The target is protein E6 from Alphapapillomavirus 2.

Target sequence: MAVAMSMDANCPKNIFLLCRNTGIGFDDLRLHCIFCTKQLTTTELQAFALRELNVVWRRGAPYGACARCLLVEGIARRLKYWEYSYYVSGVEEETKQSIDTQQIRCYMCHKPLVKEEKDRHRNEKRRLHKISGHWRGSCQYCWSRCTVRIPR

Starting minibinder sequence: MLFKISYKFRPVSEGLYELLMTINLDESISQEDKHDIFYLAVLKLPTDQEWIATLNGNIIKATAYEIPKKKGLKVVKEVKELIDKFLSQ

The predicted pose of the binder on its target:
Amino acid sequence: MAVAMSMDANCPKNIFLLCRNTGIGFDDLRLHCIFCTKQLTTTELQAFALRELNVVWRRGAPYGACARCLLVEGIARRLKYWEYSYYVSGVEEETKQSIDTQQIRCYMCHKPLVKEEKDRHRNEKRRLHKISGHWRGSCQYCWSRCTVRIPR
Amino acid sequence: MLFKISYKFRPVSEGLYELLMTINLDESISQEDKHDIFYLAVLKLPTDQEWIATLNGNIIKATAYEIPKKKGLKVVKEVKELIDKFLSQ
């Protein structure tokens, strides 16, 4: 006989698993930002999934993070919790690991850096930042974005 | 002085202006800090107006195309306060 499962067993961190377990299609999923409580737009939900961010559970309710709050939180964390910065070779020496085997997220948008982006940090002598014990860099989009348009 | 902010308004219709805000950041400010200042300033821009904002070297420009003058002045003040706070840390 099936035993009733605790609420924790139904709290997946993966957003696609959440959709599967609830029977709700991704385009119909309603997820609220953990920081500002506003509902994520469809574009924000897609970005959350593409950045491989985990659903956060509070009192049995699932939350994500909207693009605006992710940016603000990332900048705030660098300002408050920055420890020091190294070039890639310094990070590799400290950690005893190649940068290629380490997950390094962008401190602004939180996307995991791909190999090309890690290579650009090495080749262009861009610093990596240790923030709350974690090494962070800049993804190519955040690094190169020097123009923002707010449409009508 | 670590930055200077200037602005001008050009009338475009009754009660509405084109606002050009220019922020000159000191060269001693790190590239990471310049990017952070730029993005935080953009977050202060009201989304019910059309804007274009750019960071080029040490210079941030933000243009609103149709903004009431009082609202534009409030934006300038809030951006100045943001940058003052950021750089005083």

All the structures and binding changes described here are computational predictions, not experimental observations.

## Candidate 1: Phe38Val

If Phe38Val is engineered into the binder, the target is predicted to find it a looser partner. The replacement trades an aromatic ring in the binder's first helix for a small, branched side chain. Neither this candidate nor the starting design docks reliably, so contacts cannot explain the loss. Phe38 stays.

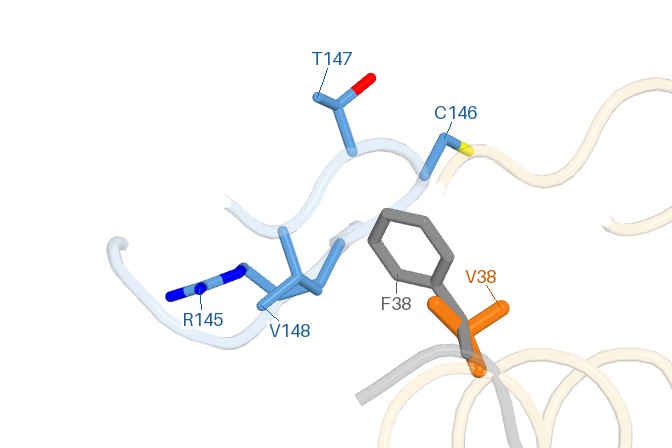
Phe38Val near target residues Arg145, Cys146, Thr147 and Val148, with the old side chain in gray, the new one in orange and the target's residues in blue. These views use one predicted model apiece and draw its polar contacts as dashes; the text counts only contacts that most of the models share.

## Candidate 2: Glu50Pro

The Glu50Pro variant is predicted to bind about as well as the starting design. Proline removes a negative charge and stiffens a binder loop, but the model still cannot place the binder with any certainty. Glu50 is kept.

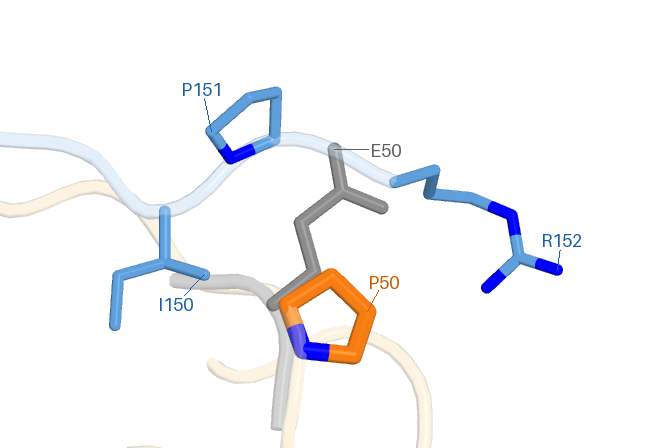
Glu50Pro near target residues Ile150, Pro151 and Arg152, with the old binder laid onto the new pose.

## Candidate 3: Phe38Gln

Phe38Gln weakens predicted binding. Again, there is no dependable docking to interpret. Since polar glutamine and small valine both fall short, this position may need a large hydrophobic side chain. The starting design remains the best so far.

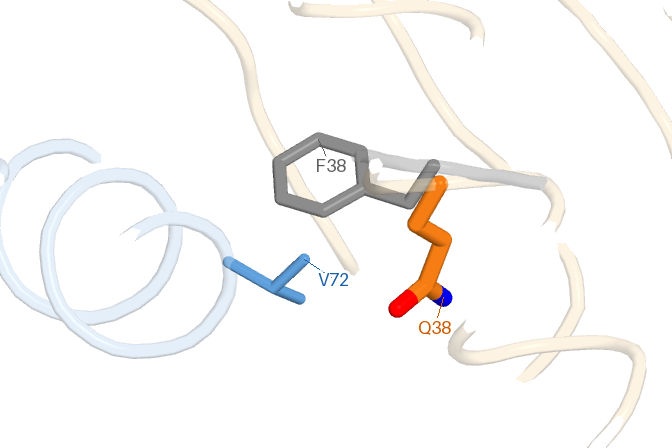
Phe38Gln near target Val72, with the old binder laid onto the new pose.

## Candidate 4: Tyr39Met

Tyr39Met probably improves binding, according to the model. The binder now has a credible position on the target, with Met39 of its first helix resting against target Leu71 and Arg145. A flexible, nonpolar side chain may fit between a leucine and an arginine's hydrocarbon stem more easily than a rigid tyrosine ring. This becomes the best design so far.

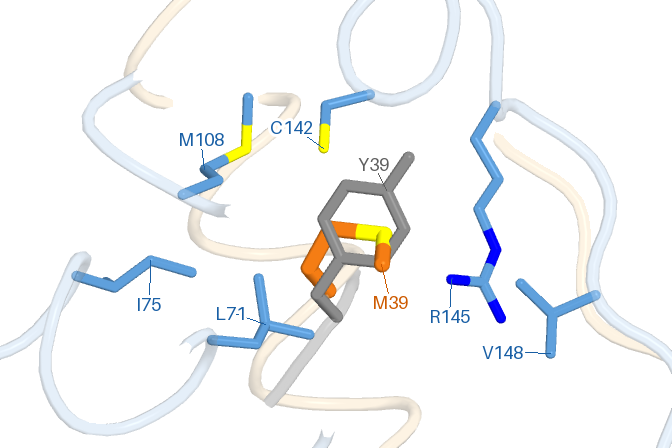
Tyr39Met among target residues Leu71, Ile75, Met108, Cys142, Arg145 and Val148.

## Candidate 5: Phe86Thr

With Phe86Thr included, the binder is expected to track the best design so far closely. Phe86, in the second helix, leans on target Leu79, while the smaller threonine finds no lasting partner. Elsewhere, binder Glu32 gains salt bridges to target Arg78 and Arg126, which may offset the lost packing. The replacement is not adopted.

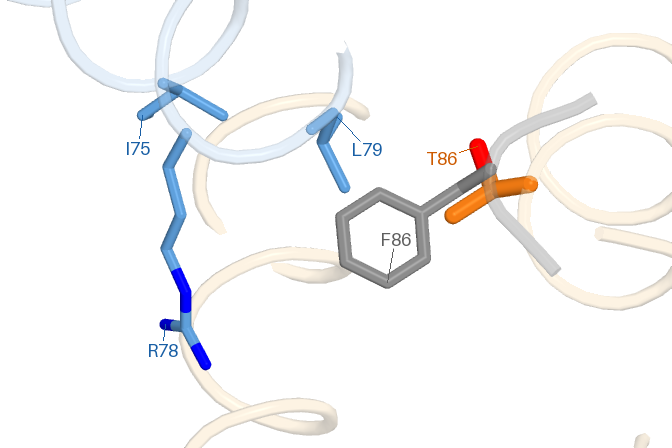
Phe86Thr near target residues Ile75, Arg78 and Leu79.

## Candidate 6: Leu43Gly

If Leu43Gly is introduced, the target is predicted to find the binder a much tighter partner. Leu43, in the first helix, lies against target Arg68, Leu71 and Val72 and makes a backbone hydrogen bond to Arg68. Glycine only grazes target Val72 and Ile75, and the binder moves to a new position.

Binder Asp33 switches its salt bridge from target Arg78 to Arg127. Binder Glu32 and Met39 settle against target Arg126 and Met108, respectively, while binder His35 leaves Met108 and Asp36 leaves target Ile75. Glycine usually destabilizes a helix, but here the leucine's bulk may have been blocking a better overall fit. Gly43 joins Met39 in the best design so far.

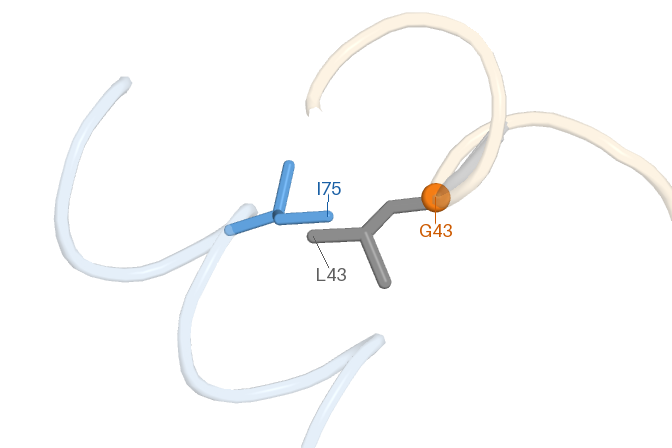
Leu43Gly near target Ile75, with the old binder laid onto the new pose.

## Candidate 7: Leu40Lys

The Leu40Lys variant is predicted to be a far weaker binder than the best design so far. Leu40, in the first helix, makes a hydrophobic contact with target Ile75, and with lysine the binder no longer docks convincingly. A positive charge is probably a poor match for this greasy spot on an arginine-rich surface. Leu40 stays.

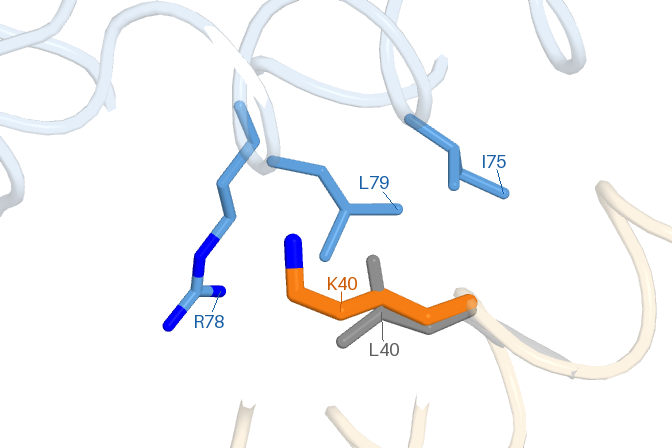
Leu40Lys near target residues Ile75, Arg78 and Leu79, with the variant laid onto the earlier design's pose.

## Candidate 8: Glu32Pro

Glu32Pro improves predicted binding. Glu32 touches target Arg126 and forms both a salt bridge with target Arg127 and a hydrogen bond to its backbone. Proline keeps only the contact with Arg126, so the contacts do not account for the gain. Proline often suits the opening turn of a helix, and it may steady the binder's first helix here. Pro32 is carried forward.

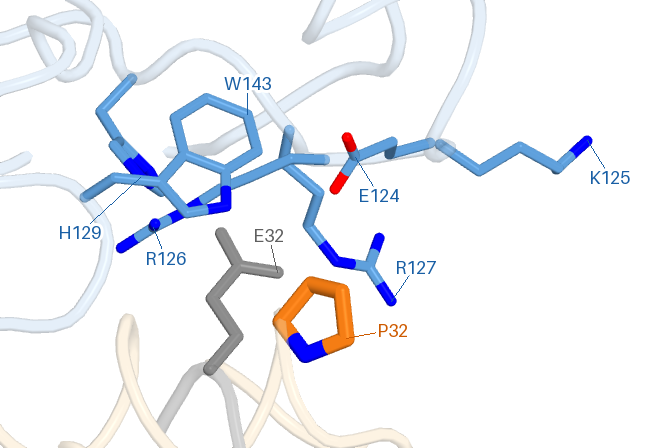
Glu32Pro beside target residues Glu124, Lys125, Arg126, Arg127, His129 and Trp143.

## Candidate 9: Asn56Glu

Asn56Glu probably makes no difference to binding in the model. The position lies in the binder's third strand, and neither side chain engages the target consistently. A negative charge could complement the target's arginines, but this one apparently has none within reach. Asn56 is kept.

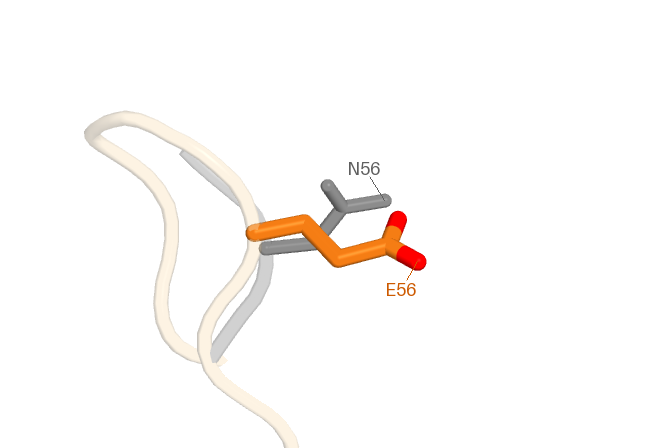
Asn56Glu, with no target residue close enough to be drawn.

## Candidate 10: Arg10Lys

With Arg10Lys in place, the binder is expected to match the best design so far. This conservative replacement preserves a positive charge in the first strand, where neither residue has a stable contact with the target. Arg10 stays.

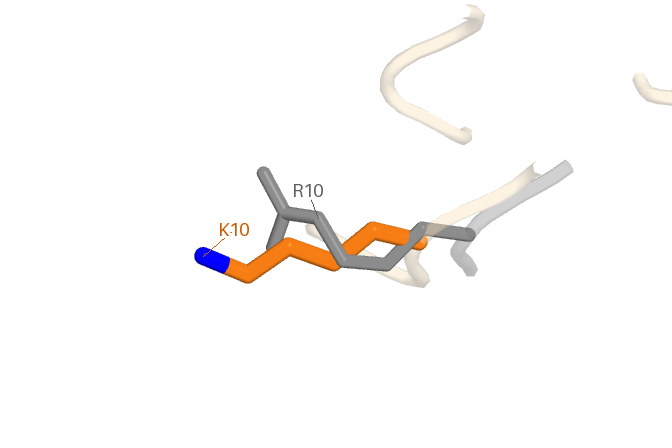
Arg10Lys, with no target residue near enough to show.

## Candidate 11: Leu40Ala

If Leu40Ala is built in, the target is predicted to hold the binder more loosely. In the best design so far, Leu40 now rests on target Trp82. With alanine, the binder shifts and position 40 meets target Ile75 instead. Binder Asp36 gives up target Arg126 and His129 for Arg78 and Tyr107, and binder His35 picks up target Trp143.

Taken with the lysine result, this suggests that position 40 needs both bulk and hydrophobic character. Leu40 is retained.

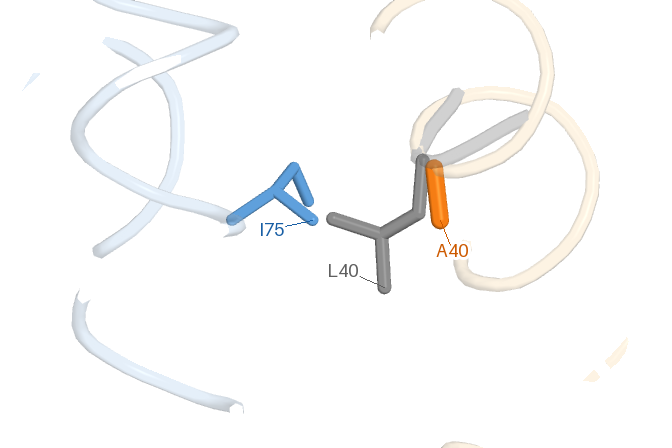
Leu40Ala near target Ile75, with the old binder laid onto the new pose.

## Candidate 12: Ile52Met

The Ile52Met variant is essentially no different from the best design so far in predicted binding. Ile52, in the third strand, just brushes target Val148 and Arg149. The longer methionine makes fuller contact with Arg149, but binder Thr54 loses touch with target Thr147. The two changes may cancel, and Ile52 stays.

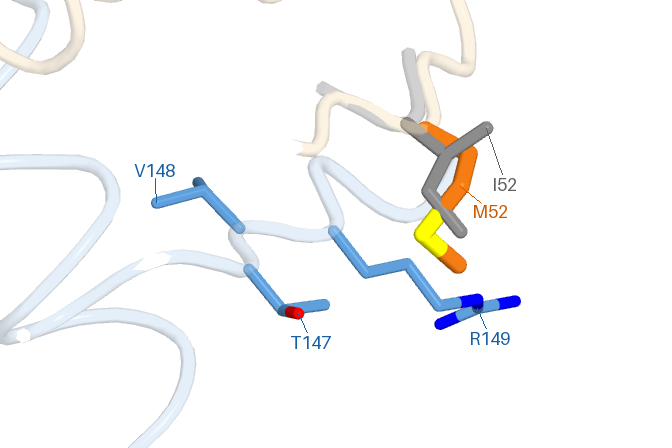
Ile52Met beside target residues Thr147, Val148 and Arg149.

## Candidate 13: Leu82Val

Leu82Val strengthens predicted binding. Both side chains, in the binder's second helix, sit against target Trp82, so the visible changes lie elsewhere. Binder Met39 gains contact with target Leu79, and binder Lys44 forms a hydrogen bond to the backbone of target Lys80, although binder Asp36 loses its salt bridge to target Arg126. The shorter valine may let the binder nestle closer while still covering the tryptophan. Val82 enters the best design so far.

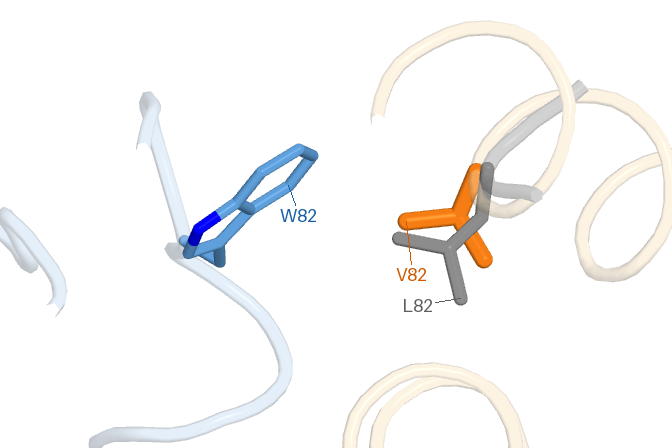
Leu82Val beside target Trp82.

## Candidate 14: Pro32Glu

Pro32Glu, which restores the original residue, probably impairs binding severely, going by the model. Pro32 lies against target Lys125 and Arg126. Glutamate forms salt bridges with target Arg126 and Arg127 and a hydrogen bond to the Arg127 backbone. Binder Asp36 also gains salt bridges, to target Arg78 and Arg127, and binder Met39 reaches target Ile75.

However, binder His35 loses its hydrogen bond and packing with target Arg126, and Asp36 loses its hydrogen bond to target His129. The added charge pairs seem not to make up for these losses, and Pro32 stays.

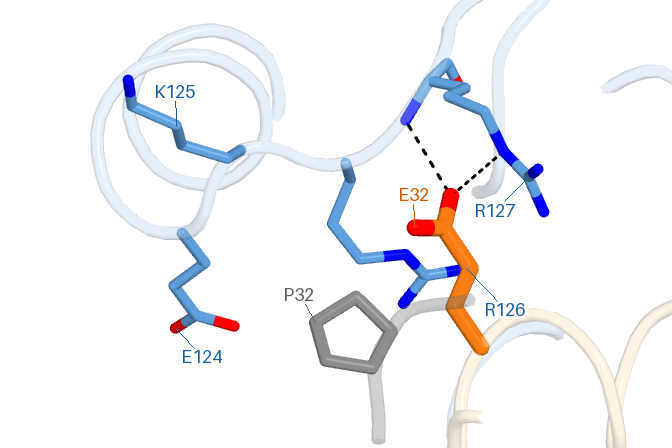
Pro32Glu beside target residues Glu124, Lys125, Arg126 and Arg127.

## Candidate 15: Pro32Arg

As long as Pro32Arg is included, the binder is expected to underperform the best design so far. Arginine keeps contact with target Arg126 and trades Lys125 for Glu124, hydrogen bonding to that residue's backbone. Binder His35 again lets go of target Arg126, and also loses a hydrogen bond to the backbone of target Trp143.

Long side chains of either charge do worse here, which suggests that proline's compact, rigid shape helps keep His35 in place. Pro32 is retained.

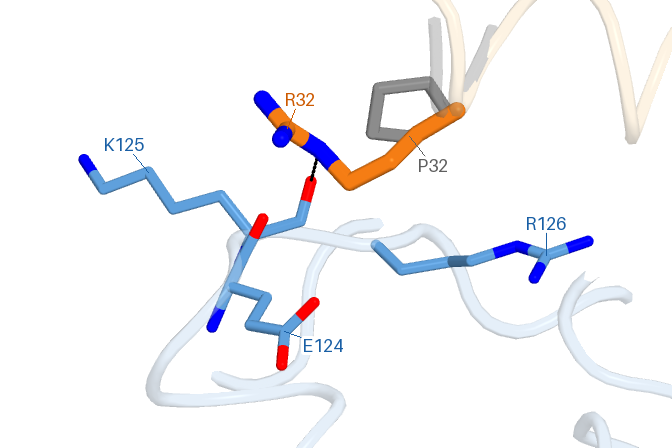
Pro32Arg beside target residues Glu124, Lys125 and Arg126.

## Candidate 16: Lys71Glu

If Lys71Glu is engineered in, the target is predicted to find the binder a largely unchanged partner. The replacement reverses a charge in the second helix, but neither residue maintains contact with the target. Lys71 stays.

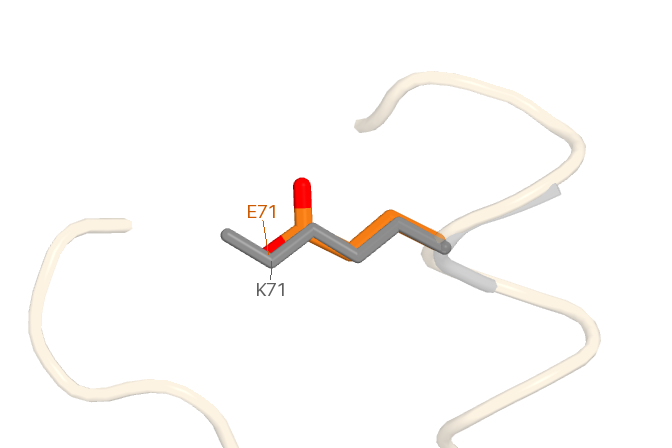
Lys71Glu, with no target residue close enough to appear.

## What the predictions favor

The best design overall is candidate 13, which combines Tyr39Met, Leu43Gly, Glu32Pro and Leu82Val. It is predicted to bind far better than the starting design, and its interface is modelled with confidence.

Final sequence: MLFKISYKFRPVSEGLYELLMTINLDESISQPDKHDIFMLAVGKLPTDQEWIATLNGNIIKATAYEIPKKKGLKVVKEVKEVIDKFLSQ

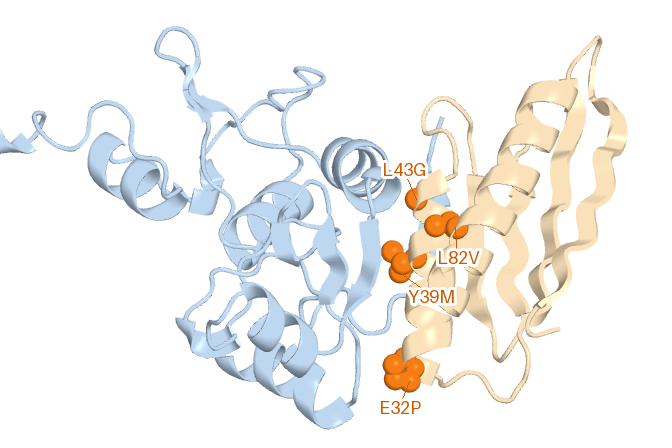
The final complex, with the target in pale blue, the binder in pale orange and the side chains that differ from the start as orange spheres.

The predictions favor a hydrophobic face on the binder's first helix. Phe38 covers target Cys146, Thr147 and Val148, and Met39 meets target Leu79, Tyr107 and Val148. Binder Val42 touches target Ile75 and Val148, while glycine at 43 appears to make room for this arrangement. Binder Leu40, Val82, Lys85 and Phe86 gather around target Trp82, with leucine preferred at 40 and the shorter valine at 82.

Polar contacts surround this core. Next to the rigid Pro32, binder Asp33 pairs with target Arg127. Binder His35 hydrogen bonds to target Arg126 and the backbones of Trp143 and Arg145, and binder Asp36 to target His129. In the third strand, binder Trp51, Ala53 and Leu55 pair backbone to backbone with target Ile150, Val148 and Cys146. Nearby, binder Glu50 forms salt bridges with target Arg149 and Arg152, and binder Glu66 with Arg152. These roles are read from the final model, and most were not tested by replacement.

The predictions argue against valine or glutamine at 38, tyrosine at 39, lysine or alanine at 40, leucine's bulk at 43, and long charged side chains at 32. Replacements at 10, 56 and 71, away from the interface, offer little. Even on this arginine-rich target, the model favors a close fit that preserves the His35 and Asp36 hydrogen bonds over extra salt bridges that disturb them.